The binder, a nanobody, covered a patch of a bacterial AsnC/Lrp transcription regulator ligand-binding domain protein where the end of a helix led through a loop into a threonine-rich strand. A second loop lay alongside.

Target sequence: MSKEVSFSAELLCLLEENPLRSSETLAKLLGREAAEVEQEIARLEKEKVILAYKAIVDDEKAQRRTVKAVIEVKLVPERGGGFDRLAQRIARYSEVTSCFLMSGGYDLLVFLEGSTLQEVARFVSEKLATLHGVTSTATHFMLRTYKEQGILVGEAVDTSRLSISP

Starting nanobody: QWQLVESGGGLVQAGGSLRLSCTASGFTFSLSNMGWYRQTAGNEREWVALIASSGSTKYADSVKGRFTISRDNAKNTVYLQMNSLKPEDTAVYYCTAGVFLDANRYRKYWGQGTPVTVSS

The predicted pose of the binder on its target:
């Protein structure tokens, strides 16, 4: 294992745990110079190894009014390429927050957000259903989030409001 | 029960023309997205053309300028006019209908297929 691979791998793990750690703190944890850490972070961002930094937000506490849906999609495979081209096309829609190739009974699992139920339904009818490779869809609305990206939503909040019985 | 019945396939010489028809029943045709796929022996199905319920059309690059999809909602029929046919167009052609079963479910139905052979 090369020094670059080991250094980068450890740095990525520390950033995944807490991306707000300063380069000085990261350098101490890694046994490196702060400038070296800053350069490696910049390289990882430029090369798209690090894609983004995002806050994970409790939508209810932030008083956000969003409609979230999960759509099962079946596709006709494209000649020579399976589902990849169509999946990439679907993933480019701004309403789509996640798009996964799945094993099992459907081919893609597509996560959407919109302001209203009508916006979600319109995305399906106008954008998914008119794609030539889509053979079926089934839309499921998300009612509540308990965990997001490994973070519990609503942790340490008084659970008596959830009507938990005995 | 829904039905899709294709017709108009056959044998034609290269450079010739054919018109495929597909008559539908058992769902609201005017609200459906209609289309055509084709399949050659030993290969996966290939999309050819789509006509949305709005009348908007799309074509695969391999057939643009040669094939025209149209619909007649009064006759519940979709057509594929195939001009300047090439031996590479030889396939079984399938009519498809994309239909909303309800607010949450969309399904594409398939006809039985009609064979087209283009001889050189």
């Amino acid at each position: 294992m090369s020094k670059e691979v080991s250094f980068s791998a450890e740095l990525l793990c520390l950033l995944e745990e807490n991306p707000l750690r300063s380069s000085e703190t990261l350098a101490k944890l890694l046994g490196r110079e702060a400038a070296e850490v800053e350069q490696e972070i910049a390289r990882l961002e430029k090369e798209k190894v690090i894609l983004a930094y995002k806050a994970i937000v409790d939508d209810e506490k932030a008083q956000r009014r969003t409609v979230k849906a999960v759509i099962e999609v079946k596709l006709v495979p494209e000649r020579g390429g399976g589902f990849d081209r169509l999946a990439q096309r679907i993933a480019r829609y701004s309403e789509v927050t996640s798009c996964f190739l799945m094993s099992g009974g459907y081919d893609l699992l597509v996560f959407l957000e919109g302001s209203t139920l009508q916006e979600v339904a319109r995305f399906v009818s106008e954008k998914l259903a008119t794609l030539h490779g889509v053979t079926s869809t089934a839309t499921h609305f998300m009612l509540r989030t308990y965990k997001e990206q490994g973070i519990l939503v609503g942790e340490a909040v008084d659970t008596s409001r959830l009507s938990i019985s005995p | 029960q829904w039905q899709l019945v294709e017709s108009g396939g056959g044998l034609v010489q290269a450079g010739g023309s054919l018109r495929l028809s597909c008559t539908a029943s058992g769902f609201t045709f005017s609200l459906s997205n209609m289309g055509w796929y084709r399949q050659t022996a030993g290969n996966e199905r290939e999309w050819v053309a789509l006509i949305a319920s709005s009348g908007s059309t799309k074509y695969a690059d391999s057939v643009k300028g040669r094939f025209t999809i149209s619909r007649d909602n009064a006759k519940n029929t979709v057509y594929l006019q195939m001009n300047s046919l090439k031996p590479e167009d030889t396939a079984v052609y399938y009519c498809t209908a994309g239909v909303f079963l309800d607010a949450n479910r969309y399904r594409k139905y398939w006809g039985q297929g009609t064979p087209v052979t283009v001889s050189s």

Numbering is sequential along each chain and follows no antibody scheme. At the start, the binder's third hypervariable loop, CDR3, paired backbone to backbone with target Thr135, Thr137 and Thr139, while its framework met target Val76, Pro77, Arg79 and His132. However plausible, all structures and binding effects here were computed, and none was measured. Each design was compared with the baseline, the best sequence up to that point.

## Design 1: Tyr106Ile

Isoleucine replaced Tyr106 in CDR3. The tyrosine had rested against target Ala129, hydrogen-bonded to that residue's backbone, and paired its own backbone with target Thr137. The substitution was expected to reduce affinity and was dropped. No reliable binding geometry emerged, but a short, branched side chain probably could not span the distance from the strand to Ala129.

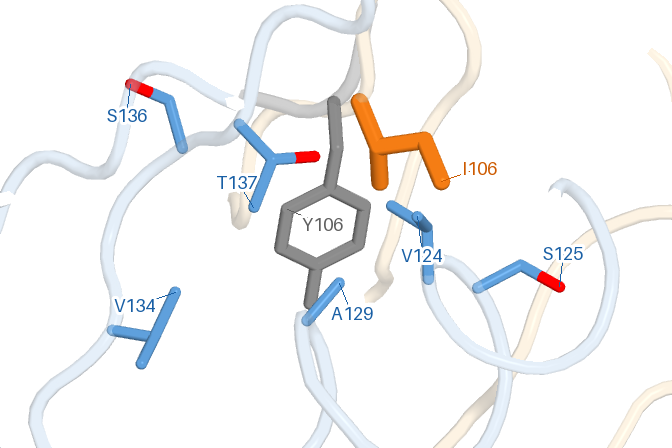
Tyr106Ile, with the old side chain in gray, the new one in orange, and target residues including Ala129 and Thr137 in blue. The close-ups each come from a single predicted structure, whose polar contacts are dashed; a bond that most other predictions lack is treated as absent in the text.

## Design 2: Arg107Tyr

The next CDR3 residue, Arg107, lay against target Ser136 and was changed to tyrosine. The modelled interaction got weaker, so arginine stayed. The tyrosine's contacts were uncertain; a rigid ring may have suited this polar stretch of strand less well than a flexible, charged chain.

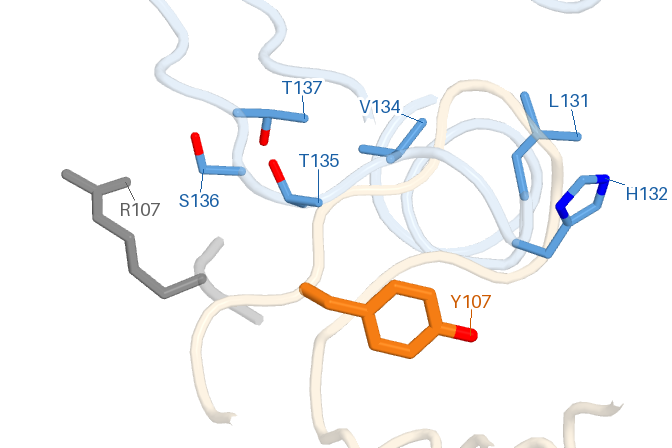
Arg107Tyr, overlaid on the baseline's pose, near target Thr135, Ser136 and Thr137.

## Design 3: Tyr106His

Histidine took the place of binder Tyr106, which bridged target Ala129 and Thr137. This design was expected to be a weaker binder and was set aside. It could not be placed with confidence. Although aromatic, histidine is smaller and more polar, and perhaps lacked the reach of tyrosine's ring and hydroxyl.

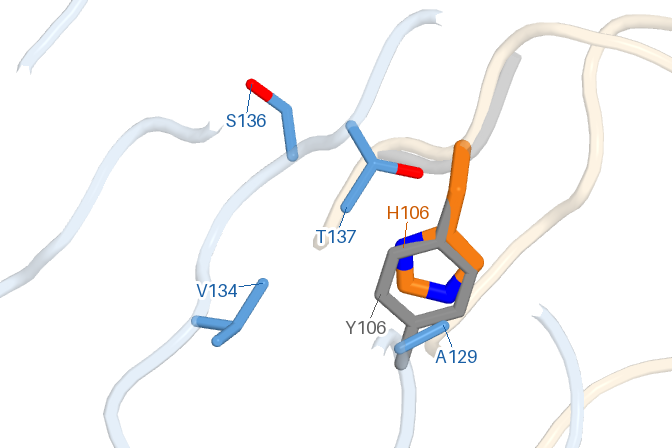
Tyr106His beside target Ala129, Val134, Ser136 and Thr137.

## Design 4: Phe100Tyr

Phe100 in CDR3 sat against target Val124, Ser125 and Ala129, at the end of the helix. Changing it to tyrosine added a hydroxyl to the ring. Predicted affinity fell, and phenylalanine was retained. With no dependable structure, one possible explanation was that the hydroxyl crowded the site or lost its surrounding water without finding a partner.

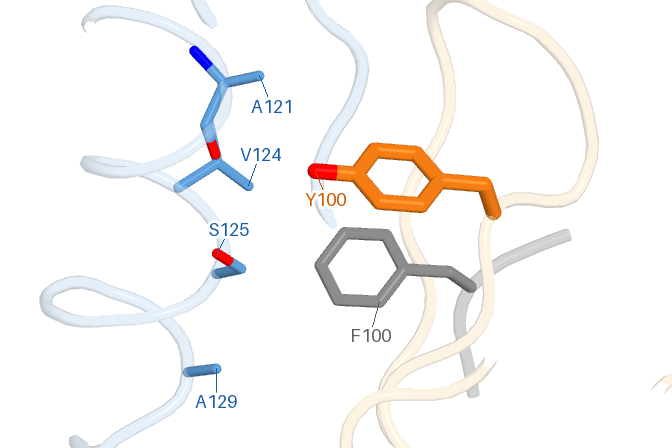
Phe100Tyr with target Ala121, Val124, Ser125 and Ala129.

## Design 5: Asn33Arg

In CDR1, Asn33 formed a hydrogen bond to the backbone of target Ala129. Substituting arginine was expected to reduce affinity, leaving the starting sequence as the baseline. Where the arginine would sit remained unclear, though it may have been too long for a space that accommodated a compact amide.

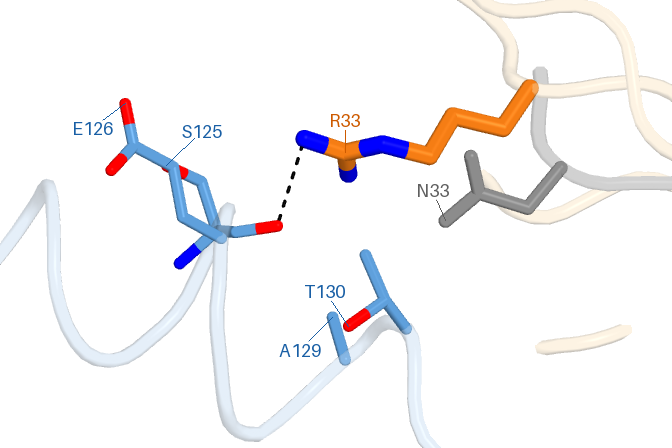
Asn33Arg near target Ser125, Glu126, Ala129 and Thr130.

## Design 6: Asn104Leu and Arg107Glu

Two CDR3 residues changed together. Asn104, whose backbone paired with target Thr139, became leucine, and Arg107, which leaned on target Ser136, became glutamate. The modelled interaction got stronger, and both substitutions entered the baseline.

Leu104 kept the backbone hydrogen bond and added packing against target Thr139 and Phe141. Glu107 only grazed target Thr135 and Ser136, while framework Asn43 gained contact with target Arg79. Leucine plausibly helped by covering a threonine methyl group and an aromatic ring, both good partners for a nonpolar side chain. The charge reversal at 107 could also have mattered, and neither substitution was tested alone.

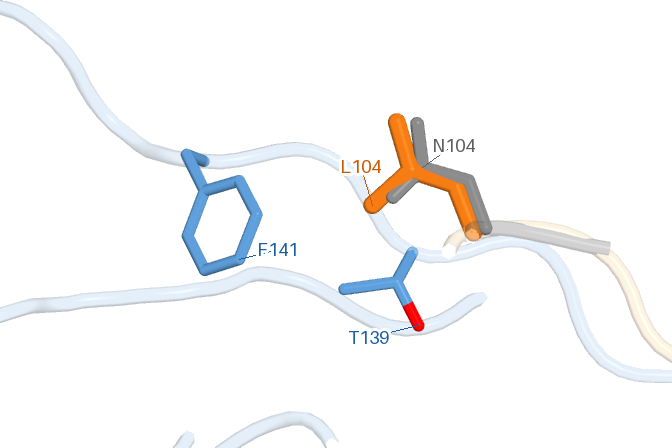
Asn104Leu next to target Thr139 and Phe141.

## Design 7: Phe100Ser

Serine replaced binder Phe100, removing the ring that met target Val124, Ser125 and Ala129. The result was expected to be a much weaker binder and was discarded. No trustworthy arrangement was found, but so small and polar a residue presumably left the end of the helix uncovered.

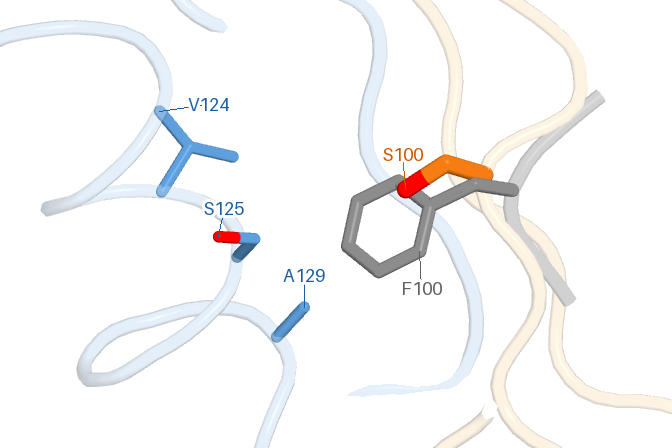
Phe100Ser beside target Val124, Ser125 and Ala129.

## Design 8: Tyr106Leu

Binder Tyr106, still in contact with target Ala129 and Thr137, was changed to leucine. The modelled interaction became far weaker, and tyrosine stayed. The new contacts could not be established. Taken with the isoleucine result, this suggested that hydrophobicity alone could not stand in for a flat ring with a polar tip.

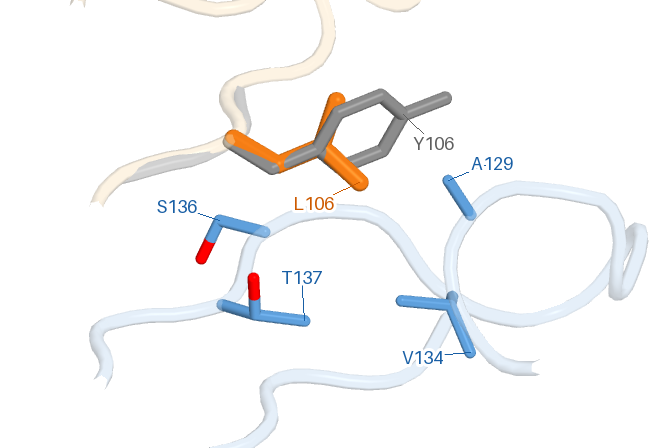
Tyr106Leu among target Ala129, Val134, Ser136 and Thr137.

## Design 9: Glu107His

Binder Glu107, which only brushed target Thr135 and Ser136, became histidine. This was expected to reduce affinity sharply and was not kept. The variant had no convincing placement, and glutamate's faint contacts did not explain so large a loss. Its charge or its ease of hydration may have counted.

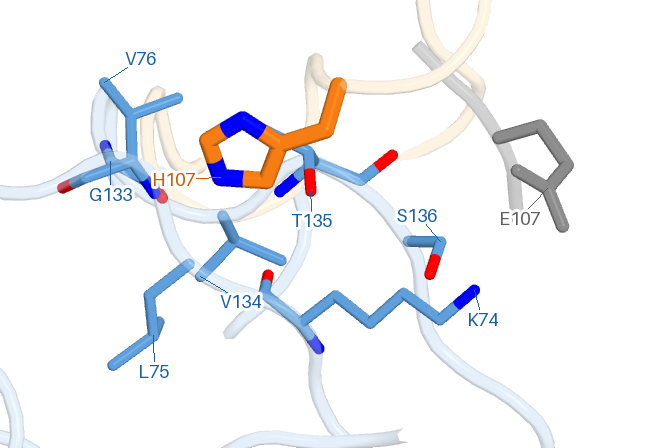
Glu107His, superimposed on the baseline's pose, with target residues including Lys74, Thr135 and Ser136.

## Design 10: Phe100His

Histidine was substituted for binder Phe100, opposite target Val124, Ser125 and Ala129. A weaker binder was predicted, so the baseline held. The geometry was unresolved, but the loss was smaller than with serine, as might happen if a polar ring preserved part of phenylalanine's packing.

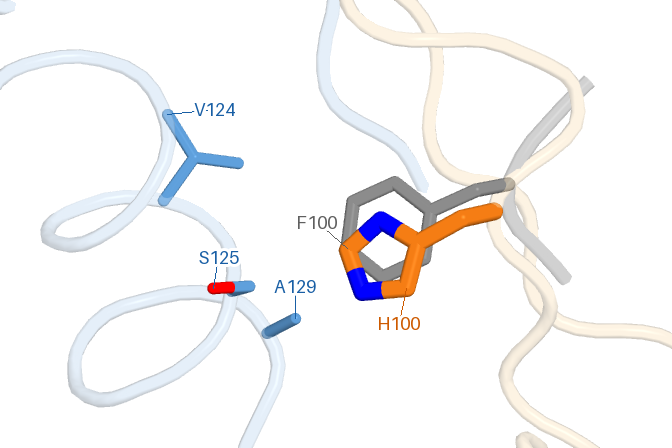
Phe100His facing target Val124, Ser125 and Ala129.

## Design 11: Asn33Phe

In this baseline, binder Asn33 made only light contact with target Ala129 and Thr130. With phenylalanine in its place, the modelled interaction weakened, and asparagine was retained. The ring could not be positioned reliably. Since arginine had also fared worse, limited room seemed a reasonable shared explanation.

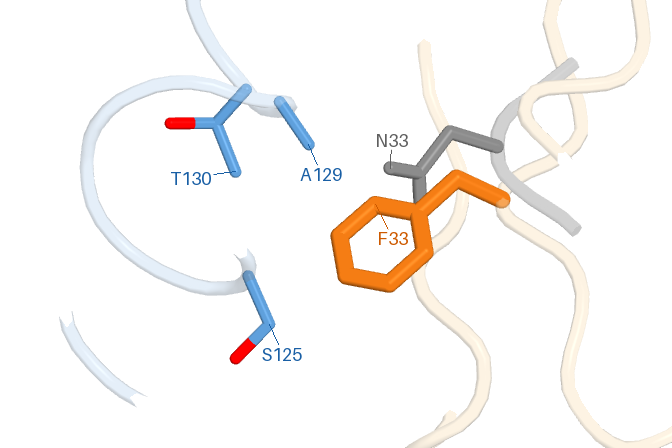
Asn33Phe near target Ser125, Ala129 and Thr130.

## Design 12: Glu107Leu

Leucine replaced binder Glu107 at the fringe of target Thr135 and Ser136. The design was expected to bind far more weakly and was dropped. It gave no firm contacts to interpret. Tyrosine, histidine and leucine had each lost to a charged residue here, which hinted that the position favored a flexible, well-hydrated side chain.

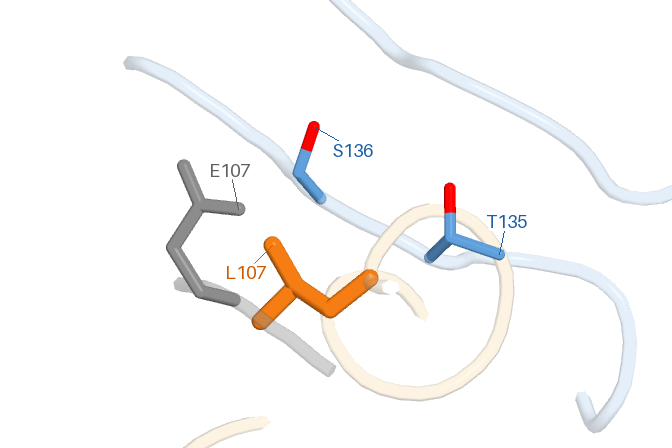
Glu107Leu, laid over the baseline's pose, beside target Thr135 and Ser136.

## Design 13: Tyr106Arg

Arginine was introduced at binder Tyr106, the residue linking target Ala129 and Thr137. Expected affinity dropped steeply, and the baseline was unchanged. The binding mode was uncertain. Arginine has length and can donate hydrogen bonds, but it probably matched the ring's shape poorly and brought a charge onto an uncharged patch.

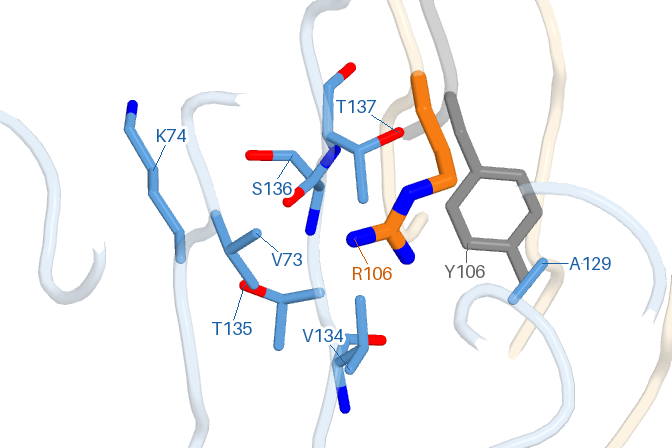
Tyr106Arg, overlaid on the baseline's pose, with target residues including Ala129, Val134 and Thr137.

## Design 14: Ala52Leu

Ala52 in CDR2, which had no consistent contact with the target, became leucine. The substitution was expected to enhance affinity and was carried forward.

Leu52 reached target Thr130, probably filling space that alanine's methyl group had left open. Elsewhere, binder Tyr106 gained packing against target Val134, and binder Lys108 lost its hydrogen bond to the Val134 backbone. The added nonpolar contact appeared to outweigh that loss.

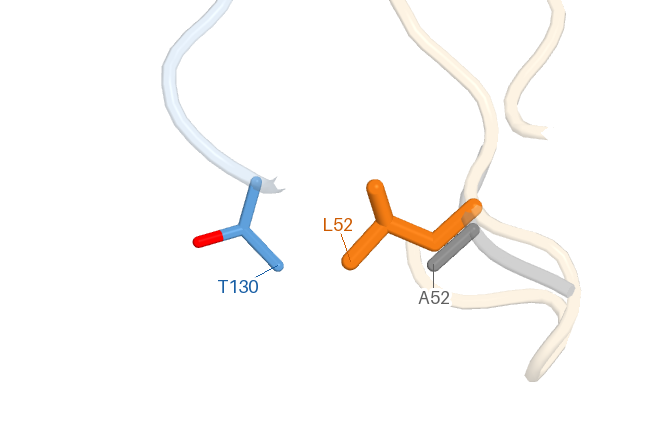
Ala52Leu next to target Thr130.

## Design 15: Lys108Tyr

Lys108 in CDR3 lay against target Thr135 and paired with it through the backbone. With tyrosine there, the design was expected to be a stronger binder, and it became the baseline.

Tyr108 preserved the same contacts, so they did not by themselves explain the gain. Binder Glu107 acquired a hydrogen bond to target Ser136, framework Tyr37 moved its hydrogen bond from the backbone of target His132 to that of Gly133, and binder Tyr106 lost its packing against target Val134. The broad ring may have covered Thr135 better, or let its neighbors settle more favorably.

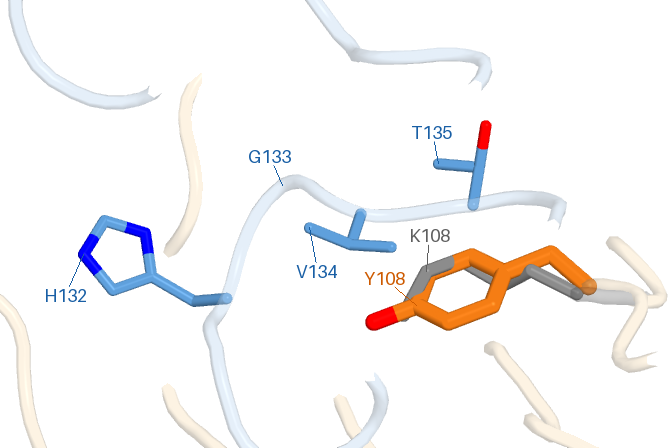
Lys108Tyr with target His132, Gly133, Val134 and Thr135.

## Design 16: Phe100Leu

Binder Phe100, now resting on target Ser125 and Ala129, was changed to leucine. The modelled interaction got much weaker, and phenylalanine stayed. Leu100 scarcely reached Ser125 and no longer met Ala129, suggesting that this site needed the breadth of a ring as well as nonpolar character.

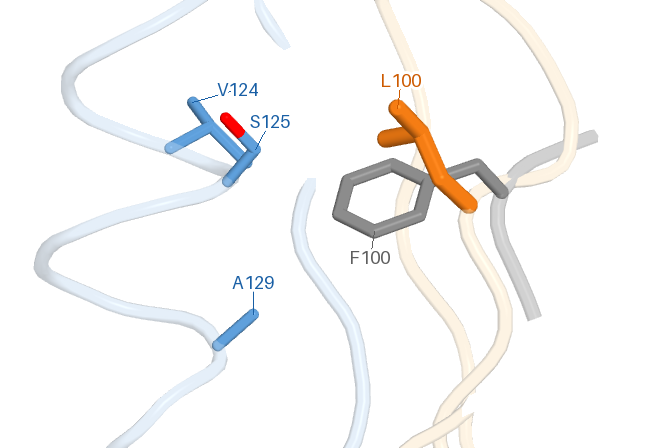
Phe100Leu opposite target Val124, Ser125 and Ala129.

## What the predictions favored

The best design was Design 15, which carried Ala52Leu, Asn104Leu, Arg107Glu and Lys108Tyr. It was expected to be a much stronger binder than the starting nanobody, although confidence in its modelled interface was only moderate.

Final nanobody: QWQLVESGGGLVQAGGSLRLSCTASGFTFSLSNMGWYRQTAGNEREWVALILSSGSTKYADSVKGRFTISRDNAKNTVYLQMNSLKPEDTAVYYCTAGVFLDALRYEYYWGQGTPVTVSS

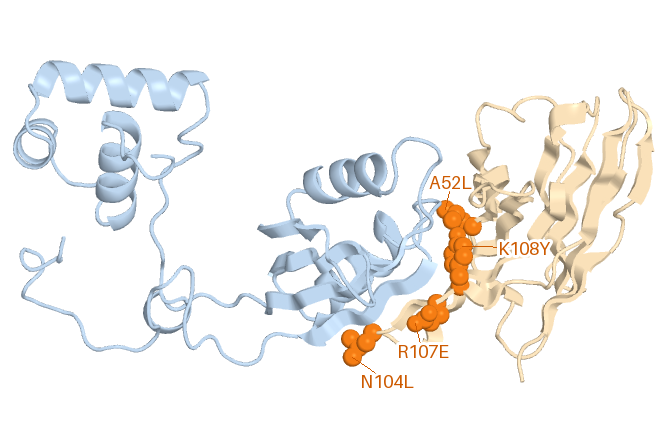
The whole final complex, with the target in pale blue, the binder in pale orange, and side chains that differ from the start as orange spheres.

The predictions favored a CDR3 that ran along the target strand, with the backbones of binder positions 104, 106 and 108 bonded to target Thr139, Thr137 and Thr135. Phenylalanine at 100 and tyrosine at 106 covered the area around target Ala129, and each outperformed every replacement tried. Framework Tyr37 and Trp110 on target Val76, and binder Trp47 and Leu50 on target His132, also formed part of the interface but were never varied.

Around this core, predicted gains came with nonpolar or aromatic side chains beside target threonines: leucine at binder position 52 against Thr130, tyrosine at 108 against Thr135, and leucine at 104 against Thr139 and Phe141, the last introduced only together with Glu107. The preferred polar residues were glutamate at 107, beside target Ser136, and a compact asparagine at 33, facing the backbone of target Ala129.

The models argued against bulky residues at binder position 33, against rings or leucine at 107, and against trading the aromatic residues at 100 and 106 even for apparently similar side chains.